Designing a nanobody against an AraC/XylS-type domain

A methionine sits on a helix of this target, with leucines and an arginine nearby, and the starting nanobody lays a hydrophobic side chain against it. The target is an HTH araC/xylS-type domain-containing protein from Comamonas thiooxydans.

Target sequence: MLDRLVLQSASVREQQALARPLGGLAAQVRRRVLEYIDAHLARSEALTLSQLAQVANLSEFHFARMFRQSMGCTPHGWIALKRLARARDLLGQPRGAPALEMVAAECGYSSASHLARSFRVEMGVTPTQYARARRNT

Starting nanobody: QVQLVESGGGLVQPGGSLRLSCVASGFTSSPFIMNWFRQAPGKEREFVAGVFYDDDTTYYADSVKGRFTVSRDDAKNTVYLQMNSLKPEDTGVYYCKRFDASLGGSLWGQGTQVTVSS

Here is the predicted structure of the unmutated complex.
């Protein structure tokens, strides 16, 4: 019931964004949401659909639809990719990769084992193999 | 329907070059990671090279560094593998694998055969 009231009370600007066939999230809202995700990437409890919708000042249903329209993917899919990208950057640091436990914590994986499994499944190499592959390019 | 199609394989002499393509179709404008793998007869599939969508970071297996280059043409939804100075050891079926945010997972192509022999 509360979520229906929030949907019904959406601002005129939010309602106009909803009506736009190619709109998705307004640019200011998209930037705010993406910056929020990047700032909280390590904290899964801060990145629930409910929390992201609050950052956007939209209902969960409307936010999910508008996010997909803007980004071409779900918020979950975006977060998964950003976590892999942050792990990529940490593992490829010129001064050497941090311990896998630190990489996992910085990226929002529950453990070094979770990071290694996810990284191998999606990247096709272990974190160690990736770090080596980045060197001597 | 989402699909990855590799092409550009063939028979080439040692020292020659080939350019492989991986064309993605049916995907939305979603972020991705794309990797090339290869499999020689009787061997496990092995990583060759990859690229991230956001900053064009590329990375290579030691066995191909300096000889292979990954590139992309986003307008065509295509990722390329330029293979130079080919050796008989490069023979195998080459696959592209794409992790795509819209799927929340990965998809493999069907592969293209590369044969390096005199």
């Amino acid at each position: 019931m509360l979520d229906r009231l929030v949907l019904q009370s959406a601002s005129v600007r939010e309602q106009q964004a909803l009506a736009r066939p190619l709109g998705g999230l307004a640019a200011q809202v998209r930037r705010r949401v993406l910056e929020y995700i990047d700032a909280h990437l390590a904290r899964s409890e801060a990145l629930t659909l409910s929390q992201l919708a609050q950052v956007a000042n939209l209902s969960e249903f409307h936010f999910a639809r508008m996010f997909r329209q803007s980004m071409g993917c779900t918020p979950h899919g975006w977060i998964a990719l950003k976590r892999l990208a942050r792990a990529r950057d940490l593992l490829g640091q010129p001064r050497g990769a941090p311990a896998l436990e630190m990489v996992a914590a910085e990226c929002g994986y529950s453990s070094a084992s979770h990071l290694a499994r996810s990284f191998r499944v999606e990247m096709g190499v272990t974190p160690t193999q990736y770090a080596r592959a980045r060197r001597n390019t | 329907q989402v699909q990855l199609v590799e092409s550009g394989g063939g028979l080439v002499q040692p020292g020659g070059s080939l350019r492989l393509s991986c064309v993605a179709s049916g995907f939305t404008s979603s972020p991705f990671i794309m990797n090339w793998f290869r499999q020689a007869p009787g061997k496990e599939r092995e990583f060759v090279a990859g690229v991230f969508y956001d900053d064009d970071t590329t990375y290579y297996a030691d066995s191909v560094k300096g000889r292979f280059t990954v590139s992309r043409d986003d307008a065509k939804n295509t990722v390329y593998l330029q293979m130079n100075s080919l050796k008989p050891e490069d023979t195998g079926v080459y696959y592209c694998k794409r992790f795509d945010a819209s799927l929340g997972g990965s998809l493999w192509g069907q592969g293209t055969q590369v044969t390096v022999s005199s």

Every structure and binding outcome here is computed, not measured. Numbering runs sequentially along each chain, without an antibody scheme. Substitutions are always in the binder, and each variant is compared with the working design, the best so far.

Variant 1. What verdict would you give S30I+D54E for predicted binding? Result: Unfavourable; it goes down. In the working design, binder S30 in CDR1 rests on target G72, and D54 in CDR2 forms a salt bridge with target R88. Both replacements are larger and may fit poorly, but the variant has no reliable pose to show which is responsible.

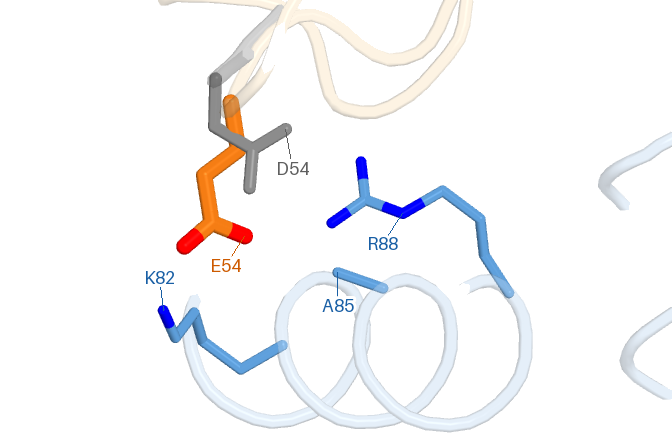
D54E, laid onto the earlier design's pose near target K82, A85 and R88, with the old side chain gray, the new one orange and target residues blue. Here and below, any dashes link polar atoms that lie close in one sampled model; the text follows the consensus of the predictions, so the two can differ.

Variant 2. Does D54N leave predicted binding unchanged? Result: Yes, about unchanged. The salt bridge to target R88 becomes a hydrogen bond, and a few contacts elsewhere lapse. A negative charge at binder position 54 therefore seems dispensable, perhaps because neighbouring D55 can pair with the same arginine. The working design keeps D54.

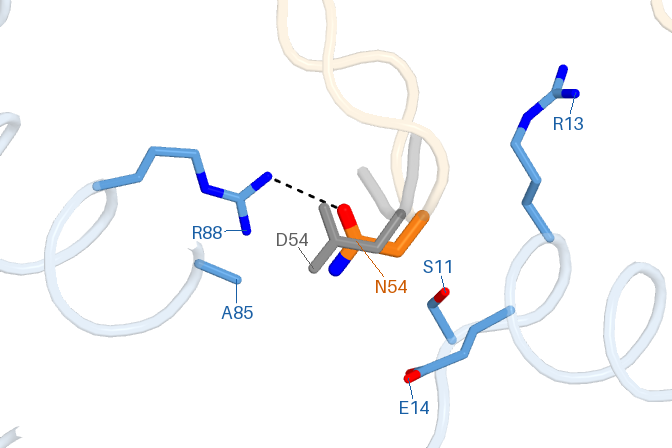
D54N with target R13, E14, A85 and R88.

Variant 3. For predicted binding, is N35H+F52M an upgrade or a downgrade? Result: A steep downgrade. Binder N35 in CDR1 normally hydrogen-bonds to the backbone of target M123, while F52 in CDR2 covers target A85, R88 and M123. Both substitutions thus disturb the surroundings of one methionine. No dependable pose emerges, and their effects cannot be separated.

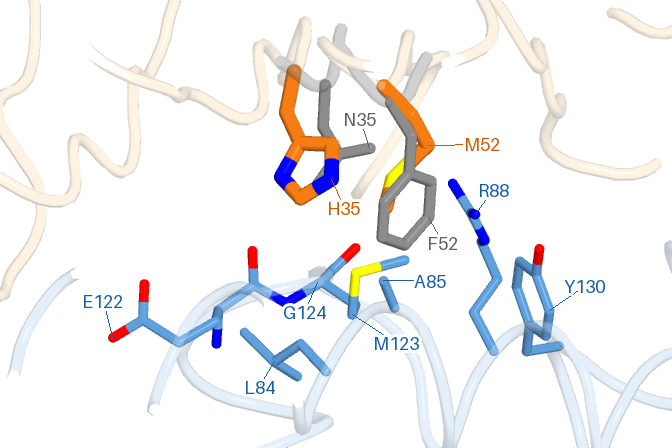
N35H+F52M with target L84, A85, R88 and M123.

Variant 4. After A101G+S106Y, is the binder expected to bind more or less avidly? Result: Far less avidly, it seems. In CDR3, A101 lies against target C73 and G77, and S106 hydrogen-bonds to target E122. Glycine removes a methyl group and may loosen the loop, while tyrosine may crowd a small polar site. Without a credible pose, both explanations remain guesses.

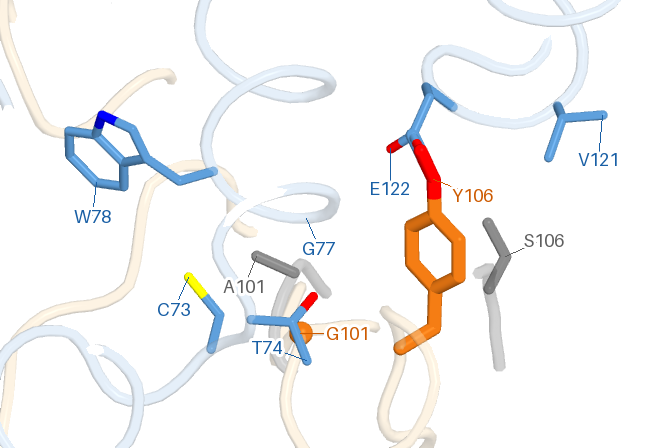
A101G+S106Y with target C73, G77, V121 and E122.

Variant 5. Briefly: F52I and predicted binding? Result: Impairs it severely. The model no longer places the binder with confidence. Isoleucine is still hydrophobic, but it is smaller and branches near the backbone. In this setting, it probably cannot replace the ring's broad contact with target A85, R88 and M123.

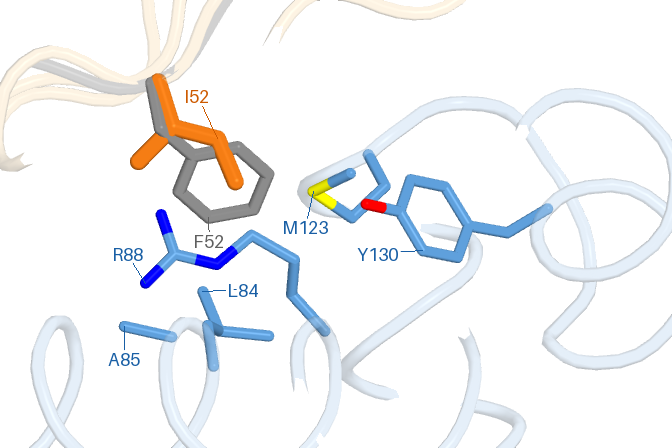
F52I, laid onto the earlier design's pose beside target A85, R88 and M123.

Variant 6. How would you judge D55N+F99M+S102A for predicted binding? Result: Unfavourable; it falls. Binder position 55 escapes the like charge of target D89 but gives up its salt bridge, only grazing R88. In CDR3, M99 keeps the phenylalanine's partners, target L81, L84 and E122, and A102 gains a backbone hydrogen bond to target R68. The lost salt bridge is a plausible cost, though it is not tested alone.

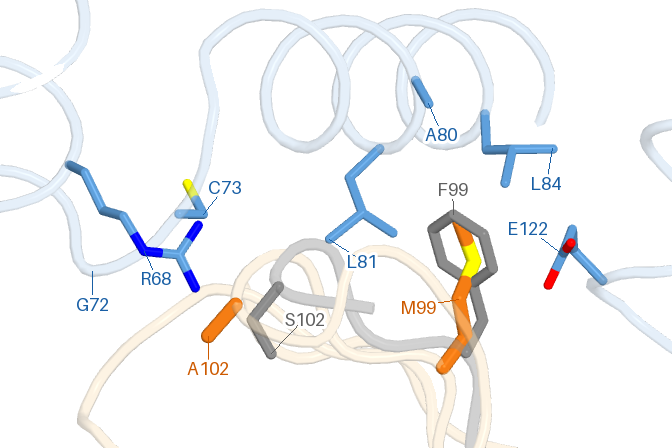
F99M+S102A with target R68, L81, L84 and E122.

Variant 7. Does I33V leave predicted binding where it is? Result: No, it goes up. The shorter CDR1 side chain keeps target M123 but releases L81 and L84. Binder F52 now reaches target L84, and A101 reaches target L81, although some other contacts are lost. Removing one carbon may let the neighbours settle better against that helix. I33V enters the working design.

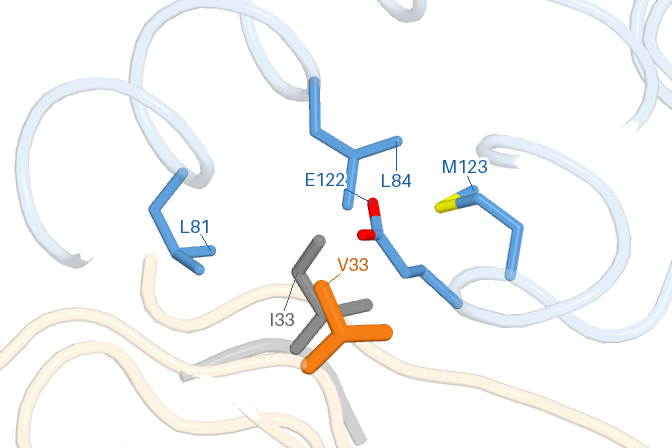
I33V with target L81, L84 and M123.

Variant 8. Is T58P+S102A an upgrade or a downgrade in predicted binding? Result: A large upgrade. Both positions only brush the target, before and after. The gains lie elsewhere: binder F47 and Y59 meet target A133, and D55 forms a salt bridge with target R134. Proline may stiffen CDR2 in a useful shape, but neither substitution is isolated. Both are carried forward.

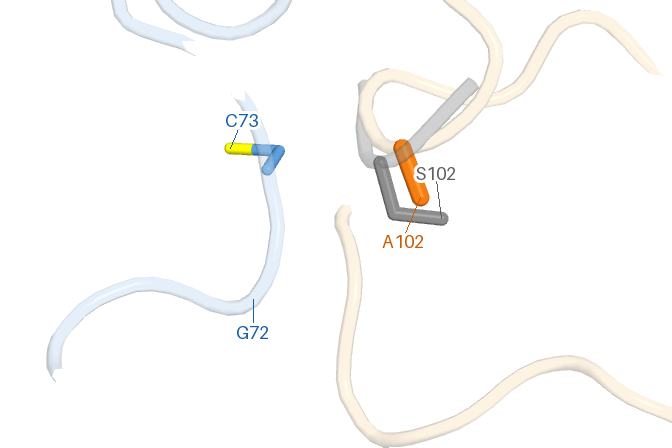
S102A with target G72 and C73.

Variant 9. After Y59F, does the modelled binder hold on more or less avidly? Result: Much less avidly, it seems. The CDR2 ring still lies on target M123, Y130 and R134, but loses A133. Binder F47 also leaves target A133, and Y60 loses a backbone hydrogen bond to it. Only a hydroxyl is removed, so that group presumably helps seat this edge of the interface.

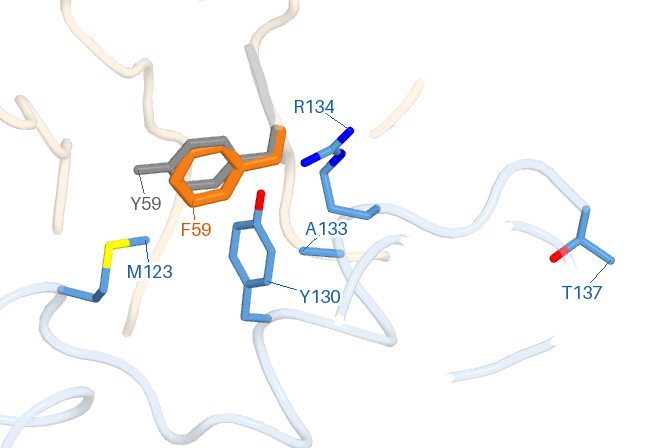
Y59F with target M123, Y130, A133 and R134.

Variant 10. Briefly: D54N+K97W and predicted binding? Result: Impairs it. Binder N54 trades the salt bridge with target R88 for hydrogen bonds to target S11 and E14. In CDR3, W97 lies on target M123 and G124 but lacks the lysine's hydrogen bond to the V121 backbone. Since D54N alone is neutral in an earlier design, suspicion falls on the tryptophan.

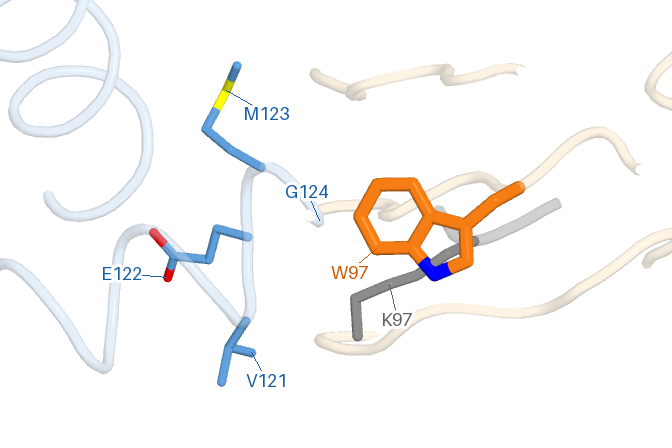
K97W with target V121, E122, M123 and G124.

Variant 11. What is your verdict on S29L+F52I for predicted binding? Result: Strongly unfavourable; it drops. Binder S29 in CDR1 has only a glancing contact with target M71, whereas F52 now spans target L84, A85, R88, M123 and Y130. The variant finds no trustworthy pose. This echoes F52I alone, though the leucine may contribute.

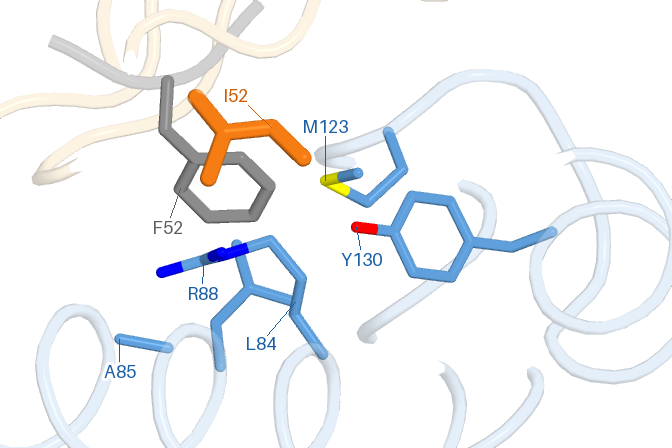
F52I with target L84, A85, R88, M123 and Y130.

Variant 12. Does N35A+Y59R leave predicted binding unchanged? Result: No, it goes down sharply. Alanine cannot make the asparagine's hydrogen bond to the target M123 backbone. Arginine replaces a well-packed ring with a positive charge near target R134. Either could hurt, and the pose is too uncertain to decide between them.

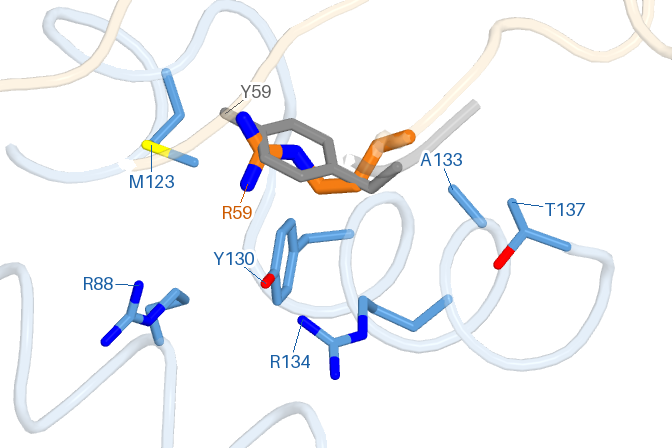
Y59R with target R88, M123, Y130 and R134.

Variant 13. For predicted binding, is Y53E an upgrade or a downgrade? Result: A major downgrade. The CDR2 tyrosine rests against target E14, A17 and L81, while glutamate finds no lasting partner. A carboxylate is probably ill suited to a largely nonpolar patch that already has an acid beside it.

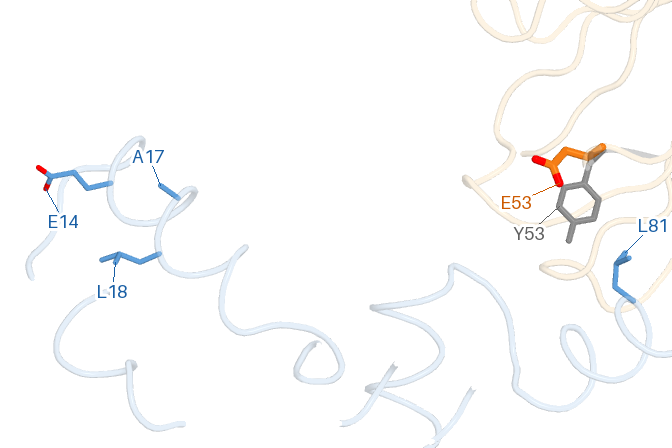
Y53E with target E14, A17, L18 and L81.

Variant 14. After P58K+A101S+A102L, should we expect more or less avid binding? Result: Far less avid, it seems. Binder K58 makes no stable contact, S101 adds target L81 to C73 and G77, and L102 remains marginal. The pose moves, and binder D55 and Y59 both lose target R134. This fits a shaping role for the proline, without establishing it.

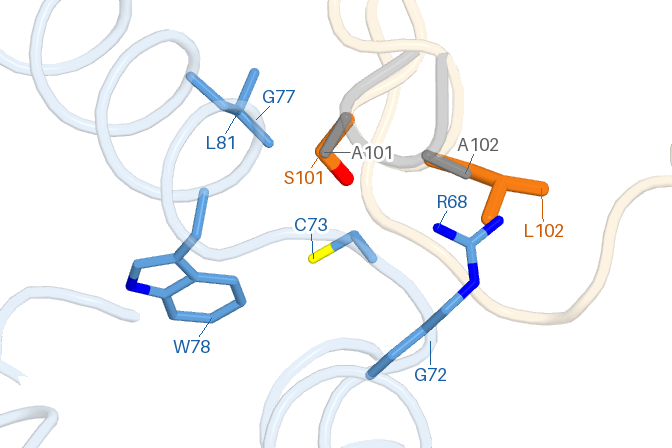
A101S+A102L with target R68, C73, G77 and L81.

Variant 15. Briefly: F52I+D54L+F99Y and predicted binding? Result: Improves it. The binder settles into a different position. I52 keeps target L84, A85 and R88 but releases M123 and Y130. L54 forgoes the salt bridge to lie on target W78, L81 and K82, and Y99 exchanges target L84 for V121. The new hydrophobic contacts may explain why isoleucine is tolerated here, though no single substitution can take the credit. All three join the working design.

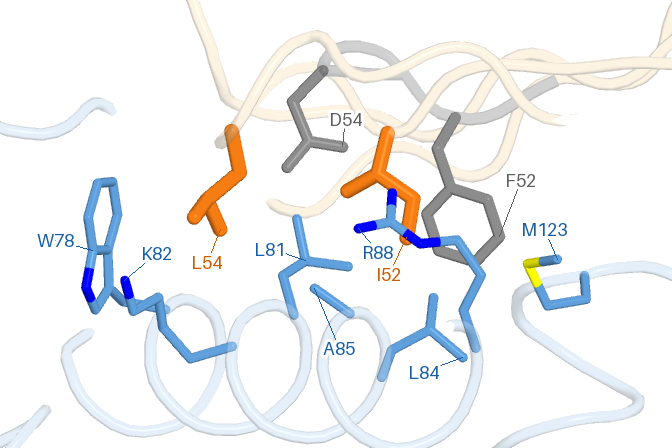
F52I+D54L with target W78, L81, K82, L84, A85 and R88.

Variant 16. What verdict would you give S29F+Y99F for predicted binding? Result: Strongly unfavourable; it goes down. Binder F29 gains contact with target M71, but F99 loses target V121, and T57 loses its backbone hydrogen bond to target R88. Phenylalanine at 99 serves earlier designs, so any need for the hydroxyl probably belongs to the new pose. The bulky F29 could equally be responsible.

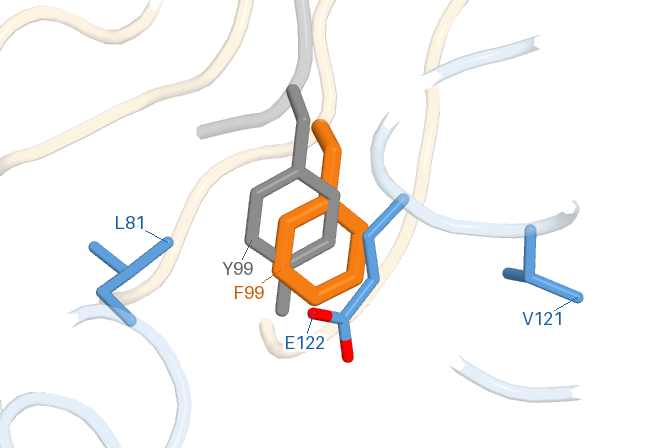
Y99F with target L81, V121 and E122.

The best design is variant 15, which carries I33V+F52I+D54L+T58P+F99Y+S102A. It is predicted to bind far better than the start, with a confidently modelled interface.

Final nanobody: QVQLVESGGGLVQPGGSLRLSCVASGFTSSPFVMNWFRQAPGKEREFVAGVIYLDDTPYYADSVKGRFTVSRDDAKNTVYLQMNSLKPEDTGVYYCKRYDAALGGSLWGQGTQVTVSS

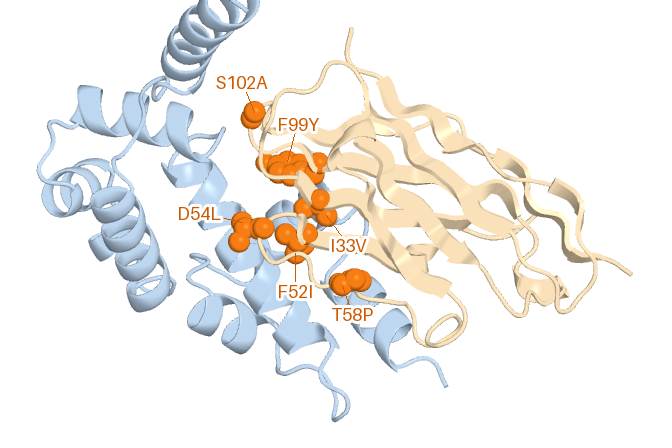
The whole final complex, with the target pale blue, the binder pale orange and side chains that differ from the start as orange spheres.

What does this target want from a binder? The predictions favour hydrophobic cover along the target helix from W78 to R88. Binder position 52 supplies it either as phenylalanine or as isoleucine accompanied by L54 and Y99. They also favour the smaller valine at 33, an acid at 55 facing target R88, and tyrosine at 59 over target M123 and Y130. Binder N35, K97 and S106 offer polar groups to the target backbone from V121 to M123, though none is tested alone. P58 and A102 are favoured as a pair, despite little direct contact.

The predictions argue against removing the hydroxyl at binder position 59, putting glutamate at 53, or introducing isoleucine at 52 by itself. More tentatively, they disfavour bulky side chains at 29, 97 and 106, each tried only alongside another substitution.